# A helical minibinder against Acidithiobacillus FliL

The target was FliL, a flagellar protein from Acidithiobacillus. Its site combined a largely hydrophobic strand with neighbouring helical asparagines and arginines.

Target sequence: MVLKKYKWWGLAVILLLLVSAGGWWWLTSPHDAAGKDPAVASEIPLPTFTLSVSSENGMTEYLVLGMTVVVKGRAELPKGWLIKQNPEIKAAILSSLLNLSDIKKINNSALIRREVRSAVSMDMAHILPHGYQVVHVYITKLLVQ

Starting binder, 63 residues in three helices: SRQERRDIRFFQLFMELRRDILAEGGGAAGARALADLHEQFVRFMQFVRRQNPELLRRFAAAA

Here is the predicted structure of the unmutated complex.
Amino acid sequence: MVLKKYKWWGLAVILLLLVSAGGWWWLTSPHDAAGKDPAVASEIPLPTFTLSVSSENGMTEYLVLGMTVVVKGRAELPKGWLIKQNPEIKAAILSSLLNLSDIKKINNSALIRREVRSAVSMDMAHILPHGYQVVHVYITKLLVQ
Amino acid sequence: SRQERRDIRFFQLFMELRRDILAEGGGAAGARALADLHEQFVRFMQFVRRQNPELLRRFAAAA
Repeated sequence: MVLKKYKWWGLAVILLLLVSAGGWWWLTSPHDAAGKDPAVASEIPLPTFTLSVSSENGMTEYLVLGMTVVVKGRAELPKGWLIKQNPEIKAAILSSLLNLSDIKKINNSALIRREVRSAVSMDMAHILPHGYQVVHVYITKLLVQ
Repeated sequence: SRQERRDIRFFQLFMELRRDILAEGGGAAGARALADLHEQFVRFMQFVRRQNPELLRRFAAAA
């Protein structure tokens, strides 16, 4: 009889994962003197993208993709610019993702995930104001529903 | 089962995405991206706990 212990096991697993993530986050947190360097990193959390893909059963599945883009420039990107440019960013990246013929394989292929990150990096590089460049693209959410 | 296979594949995908973020680096930005990924993973693990607690134990051992 382990039903009651089973629920506590589940809580313990979740807590262990949170502590591990928090510990890793703390160890990798910057303590930098960024005030000396004119290069400033800005994080752009992209809108969540939902794409229709065909499954092998012939049913429509939805691919949900969340990403964060890190850009570097002389100053932090203005918050108003990000809000104003959101529709253009969304349209450009969605168009690029729909043009990837193998996008449905993204769950199973590191190559496709790399191609997605590269395509997003290129799209953002074209949209960003002068003096900003893309330094990282992270895939932070990836689901098939 | 079919749902169990999908849950296992999602766990593997989480570990692959975590690896991708760690390999990319990026200091504070990378750490925040990893935290975002982990928030989603916690929700997934709570879902698995409700539906397939034995699978949860396997995931905990692998993580």

All structures and binding effects described here were computed, not measured at the bench. Each round edited the best design so far, called the parent, and was compared with it.

## Round 1: R6K/D20A/H38V

Binder D20, on helix 1, formed salt bridges with target R113 and R117, while binder R6 (helix 1) and H38 (helix 2) made no lasting contact. The variant was predicted to bind far worse and could not be placed reliably. Losing the acid was the likeliest cause, though the edits were not separated.

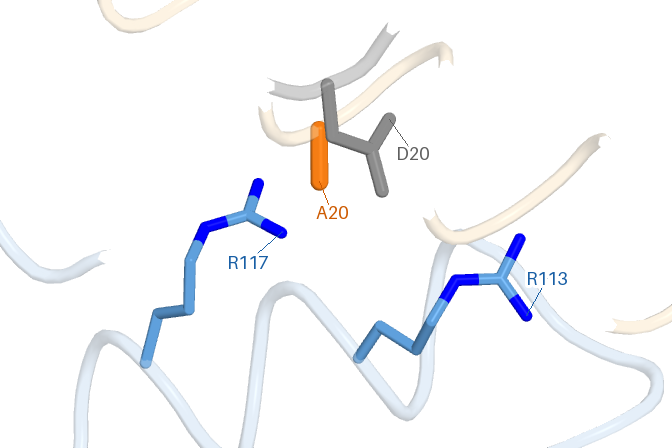
D20A overlaid on the parent's pose near target R113 and R117, with the old side chain gray, the new one orange and target residues blue. Dashes in these pictures mark polar contacts in a single prediction; some don't hold up in repeat predictions, and the text doesn't count them.

## Round 2: G25Y

Binder G25, in the loop after helix 1, hydrogen-bonded through its backbone to target Y138. With G25Y, predicted binding fell far below the parent's, and no credible pose remained. The turn probably needed glycine's small size or backbone freedom.

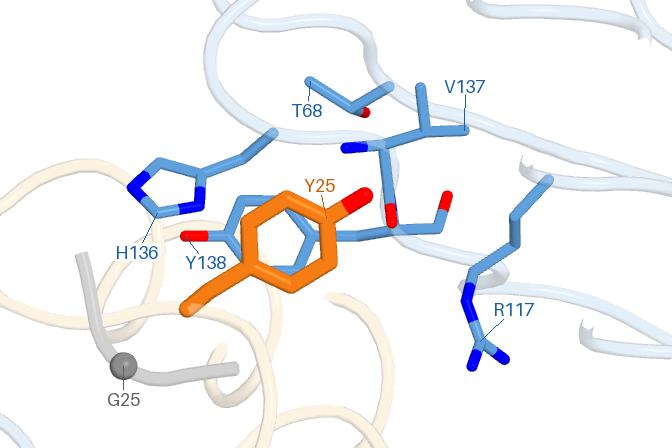
G25Y overlaid on the parent's pose near target H136, V137 and Y138.

## Round 3: L13I

Binder L13, midway along helix 1, lay against target N107 and L142. The effect of L13I was to strengthen modelled binding, and the variant became the parent. Isoleucine kept the same partners in a shifted pose, so the contacts alone did not explain the gain.

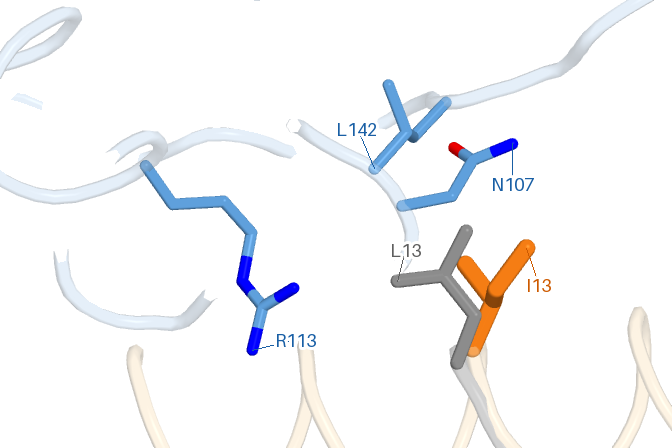
L13I beside target N107, R113 and L142.

## Round 4: R9E/E24D/D36H

On binder helix 1, R9 hydrogen-bonded to target N108, and E24 hydrogen-bonded to target H136 while leaning on it and Y138. Binder D36, on helix 2, grazed target T140. Following these edits, the binder was expected to hold far less tightly, and its placement became uncertain. Aspartate may have been too short to reach H136, but the charge reversal or the histidine could also have been responsible.

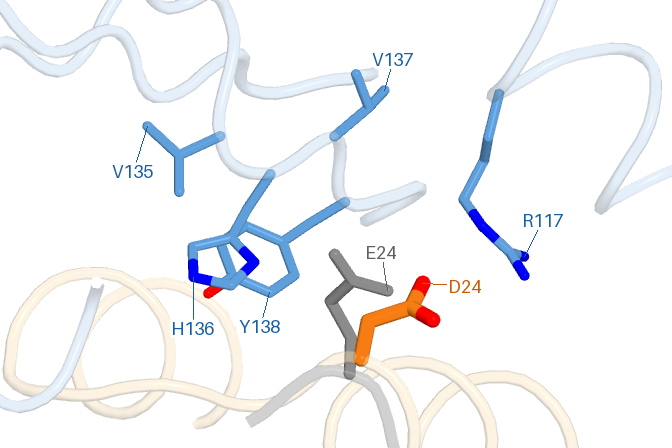
E24D overlaid on the parent's pose near target R117, H136 and Y138.

## Round 5: D20W/E24L/G30F

Binder D20 paired with target R113 and R117, and binder E24 met target H136 and Y138. The backbone of G30, early in binder helix 2, also hydrogen-bonded to Y138. In this variant the computed interaction was greatly weakened, leaving no dependable pose. Lost acids and added bulk were both plausible causes.

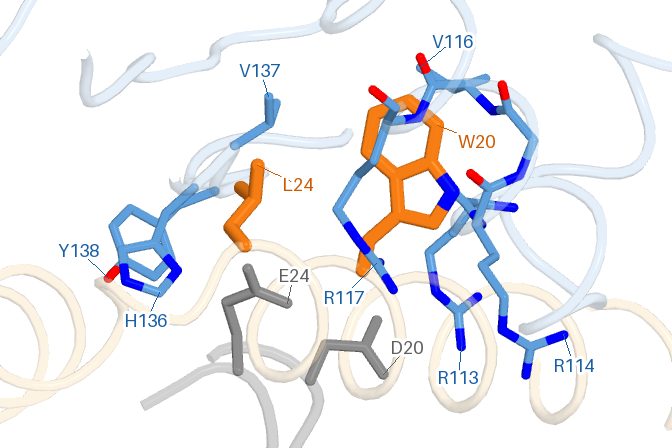
E24L and D20W overlaid on the parent's pose near target R113, R117, H136 and Y138.

## Round 6: I13N

Binder I13 rested against target N107 and L142. The I13N variant was predicted to bind far worse. Asparagine hydrogen-bonded to N107 and the L142 backbone, and the pose moved, bringing binder E16 against target R113. In this parent, the new bonds apparently did not repay the cost of stripping water from an amide.

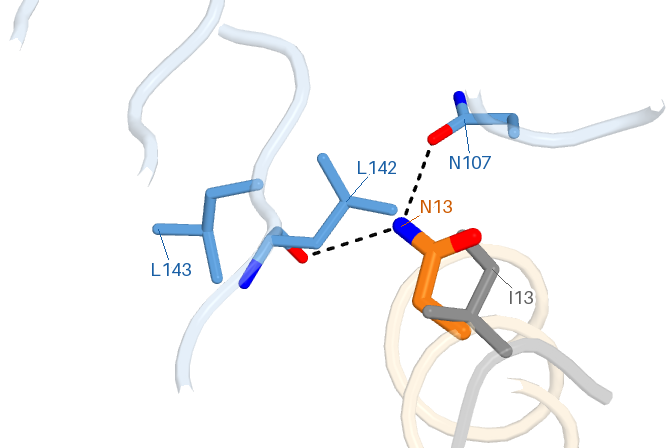
I13N beside target N107, L142 and L143.

## Round 7: E16A

Binder E16, on helix 1, formed a salt bridge with target R113. With E16A, predicted binding rose, and the edit was carried forward. Alanine only brushed R113, and the binder shifted. Since binder D20 already engaged that arginine, the glutamate may have constrained the fit more than it helped.

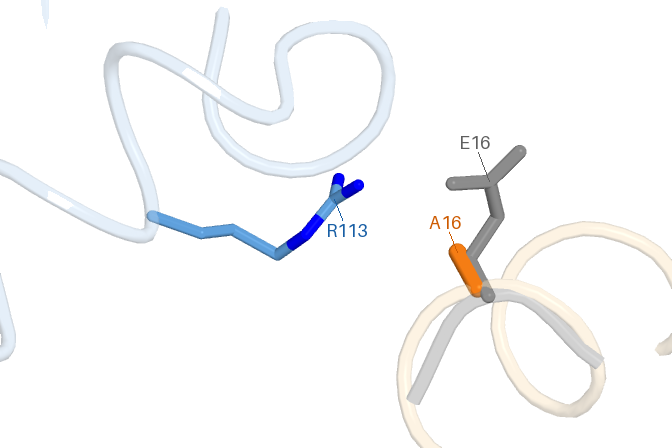
E16A beside target R113.

## Round 8: D20G

Binder D20 still bridged target R113 and R117. What D20G did was weaken modelled binding severely, with no trustworthy pose. This isolated the position implicated in rounds 1 and 5. The lost charge pairing probably mattered most, although glycine could also have loosened the helix.

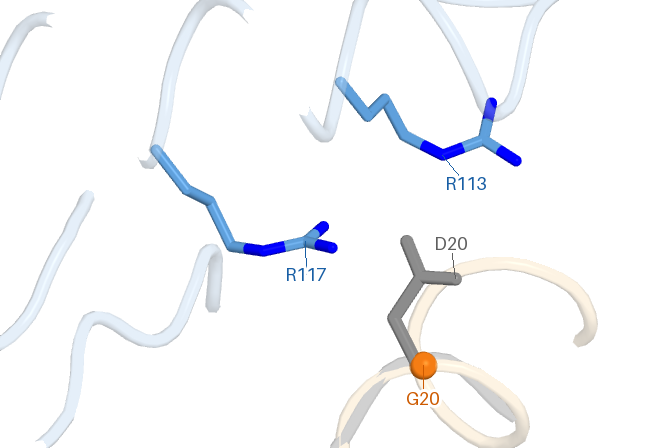
D20G overlaid on the parent's pose near target R113 and R117.

## Round 9: L17Y

Binder L17, on helix 1, nestled against target I139, K141 and L142. Following L17Y, the binder was expected to hold far less tightly and could not be positioned with confidence. The space seemed fitted to leucine, leaving little room for a rigid ring with a polar tip.

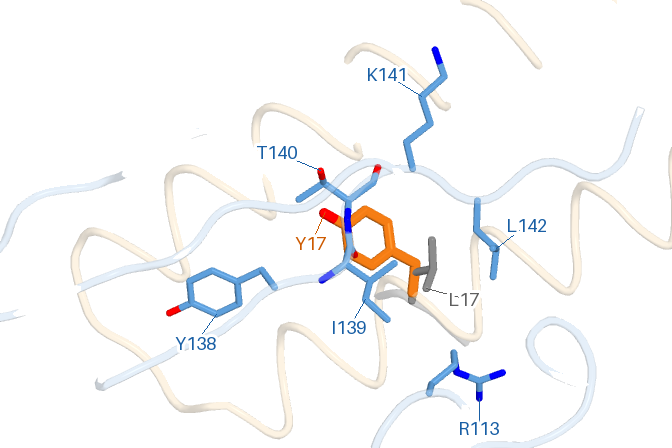
L17Y overlaid on the parent's pose near target I139, K141 and L142.

## Round 10: I13V

Binder I13 still touched target N107 and L142. In the I13V variant the computed interaction was roughly preserved, and the parent stayed. Valine reached the same residues, suggesting that isoleucine's extra carbon contributed little.

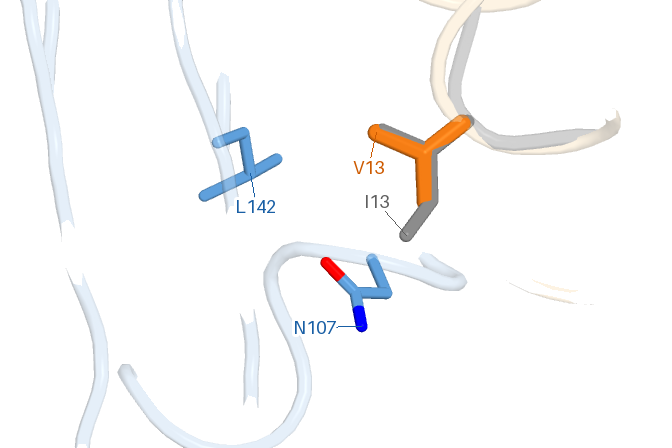
I13V beside target N107 and L142.

## Round 11: F10N

Binder F10, on helix 1, lay against target L143. The F10N variant was predicted to bind better and became the parent. Asparagine kept that contact and hydrogen-bonded to the backbone of target V144. As the pose shifted, binder R2 met target M59 and binder R6 met target V144 and Q145, while binder Q40 lost its bond to the target T140 backbone. The amide probably helped anchor the start of the helix along the strand.

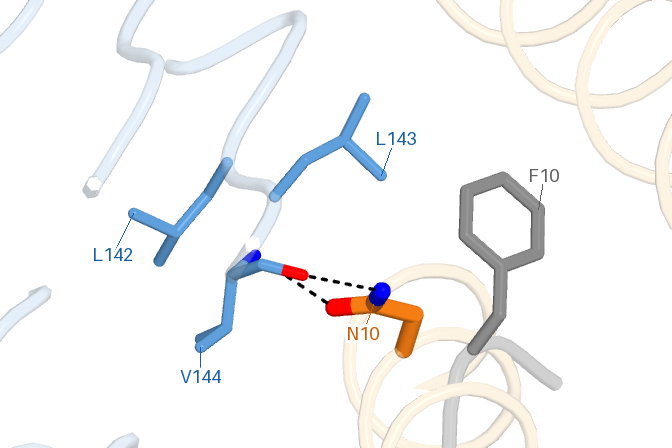
F10N beside target L142, L143 and V144.

## Round 12: I13N/R32A/L56Y

Binder I13 now touched target L142, binder R32 (helix 2) formed a salt bridge with target E43, and binder L56 (helix 3) had no consistent partner. With these edits, predicted binding went up, and all three were kept.

N13 lay against target N107 and L142, hydrogen-bonding to the former and to the latter's backbone. A32 only grazed E43, and Y56 stayed free of the target. In the shifted pose, binder N10 and L17 gained packing against target V144 and T140 respectively, and binder Q40 regained its backbone bond. Binder A29 lost its packing with target E43, as did binder D36 and L37 with T140.

I13N alone had fared badly in round 6, so its effect probably depended on context. Either the intervening E16A and F10N or the accompanying edits could have made the difference, and no single edit could be credited.

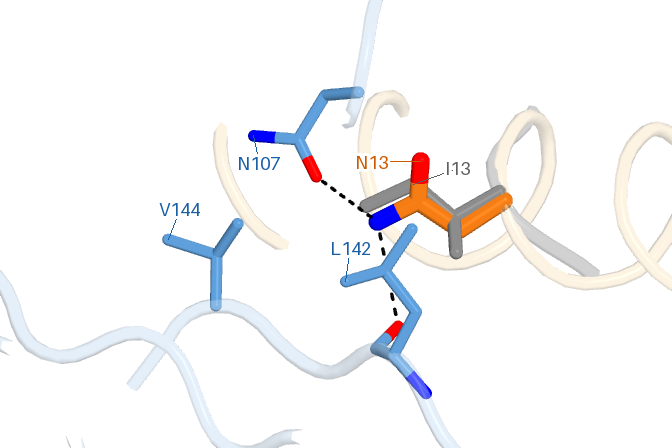
I13N beside target N107, L142 and V144, with the old binder overlaid on the new pose.

## Round 13: L17S

Binder L17 now contacted the target strand from I139 through L142. The effect of L17S was to weaken modelled binding drastically, leaving no reliable pose. With both tyrosine and serine faring so poorly, the position appeared to need a medium-sized hydrophobic side chain.

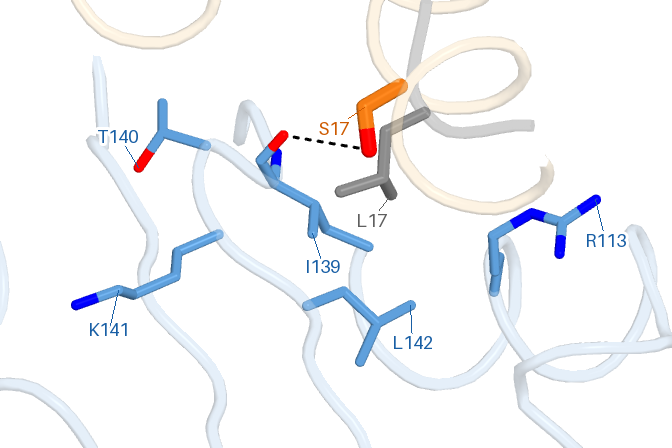
L17S beside target I139, T140, K141 and L142.

## Round 14: A33Y/L37I/H38L

On binder helix 2, A33 sat against target Y138, L37 skimmed target T140, and H38 had no regular contact. Following these edits, the binder was expected to hold less tightly. Y33 hydrogen-bonded to target E43 and touched T68, Y138 and T140, and I37 also met T140. However, binder E24 and G25 lost their hydrogen bonds to target H136 and Y138, and binder L17 lost T140. The added bulk may have bought new contacts at the expense of better ones.

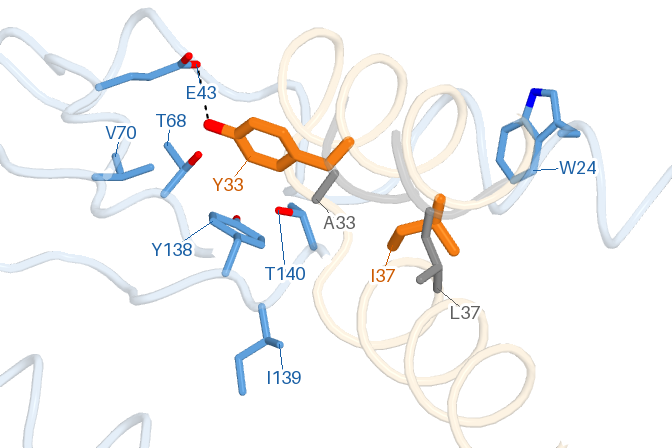
A33Y and L37I beside target E43, T68, Y138 and T140.

## Round 15: F14R

Binder F14, on helix 1, rested on target L143. In the F14R variant the computed interaction was sharply weakened, and no convincing pose emerged. A charged side chain was presumably a poor cover for that leucine.

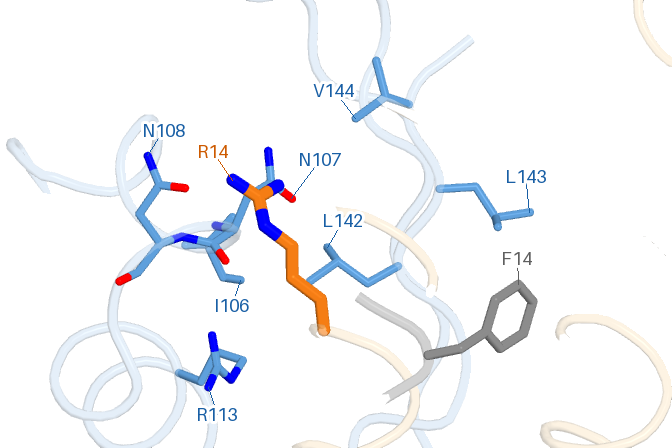
F14R overlaid on the parent's pose near target L142, L143 and V144.

## Round 16: F41L

Binder F41, on helix 2, made no persistent target contact. The F41L variant was predicted to bind about the same and was not kept. Leucine found no partner either, consistent with a position outside the interface.

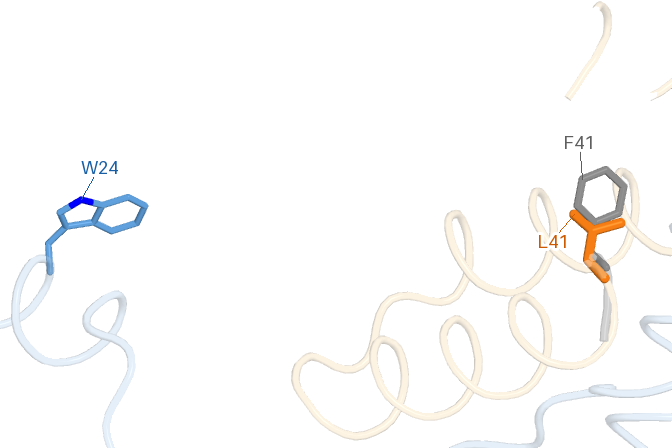
F41L shown with target W24.

## Round 17: R57W

Binder R57, on helix 3, had no stable partner on the target. With R57W, predicted binding was essentially flat, and the parent remained. The pose moved, but tryptophan also stayed unengaged, which probably explained the indifference.

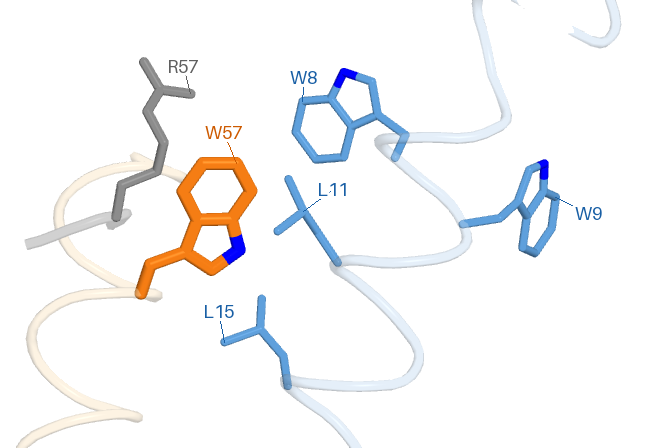
R57W shown with target W8, W9, L11 and L15.

## Round 18: R18V

Binder R18, on helix 1, made no sustained target contact. What R18V did was weaken modelled binding. Valine made none either, though the pose shifted and binder E24 gained a salt bridge with target R117. The contacts did not explain the loss; valine's poor helix propensity was one possibility.

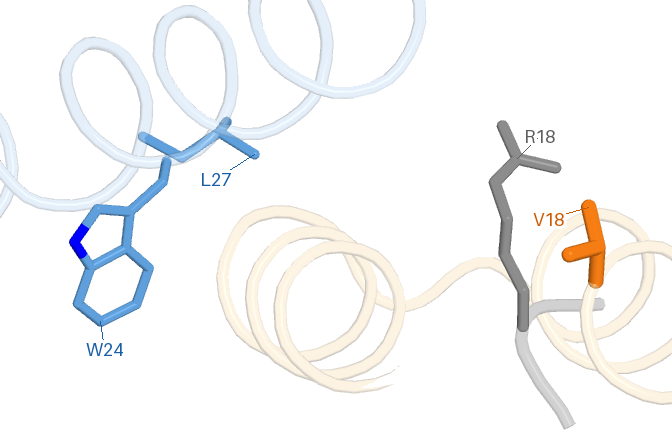
R18V shown with target W24 and L27.

## The resulting design and the target's preferences

The best design came from round 12. It differed from the start by F10N/L13N/E16A/R32A/L56Y and was predicted to bind far better, with a confidently modelled interface.

Final sequence: SRQERRDIRNFQNFMALRRDILAEGGGAAGAAALADLHEQFVRFMQFVRRQNPELYRRFAAAA

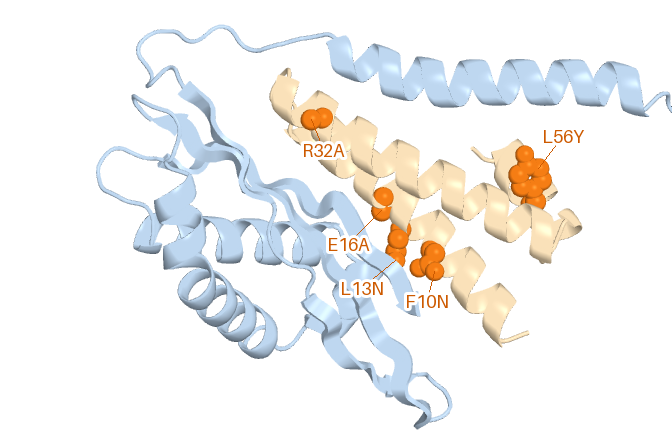
The final complex, with the target pale blue, the binder pale orange and side chains that differ from the start as orange spheres.

The predictions favored binder helix 1 lying along the target strand from Y138 to Q145. They called for leucine at binder position 17 against target I139 through L142, phenylalanine at 14 over target L143, and aspartate at 20 facing target R113 and R117. Asparagine at binder 10 suited the target backbone. Binder position 13 accepted isoleucine or valine, and asparagine only alongside other edits.

Around target H136 and Y138, the models favored keeping binder E24 and the small G25, G30 and A33, though only G25 was tested alone. Salt bridges from binder 16 and 32 were dispensable. The predictions disfavored removing the binder's acid at 20, tyrosine or serine at 17, arginine at 14, valine at 18, and crowding target Y138 with aromatic rings.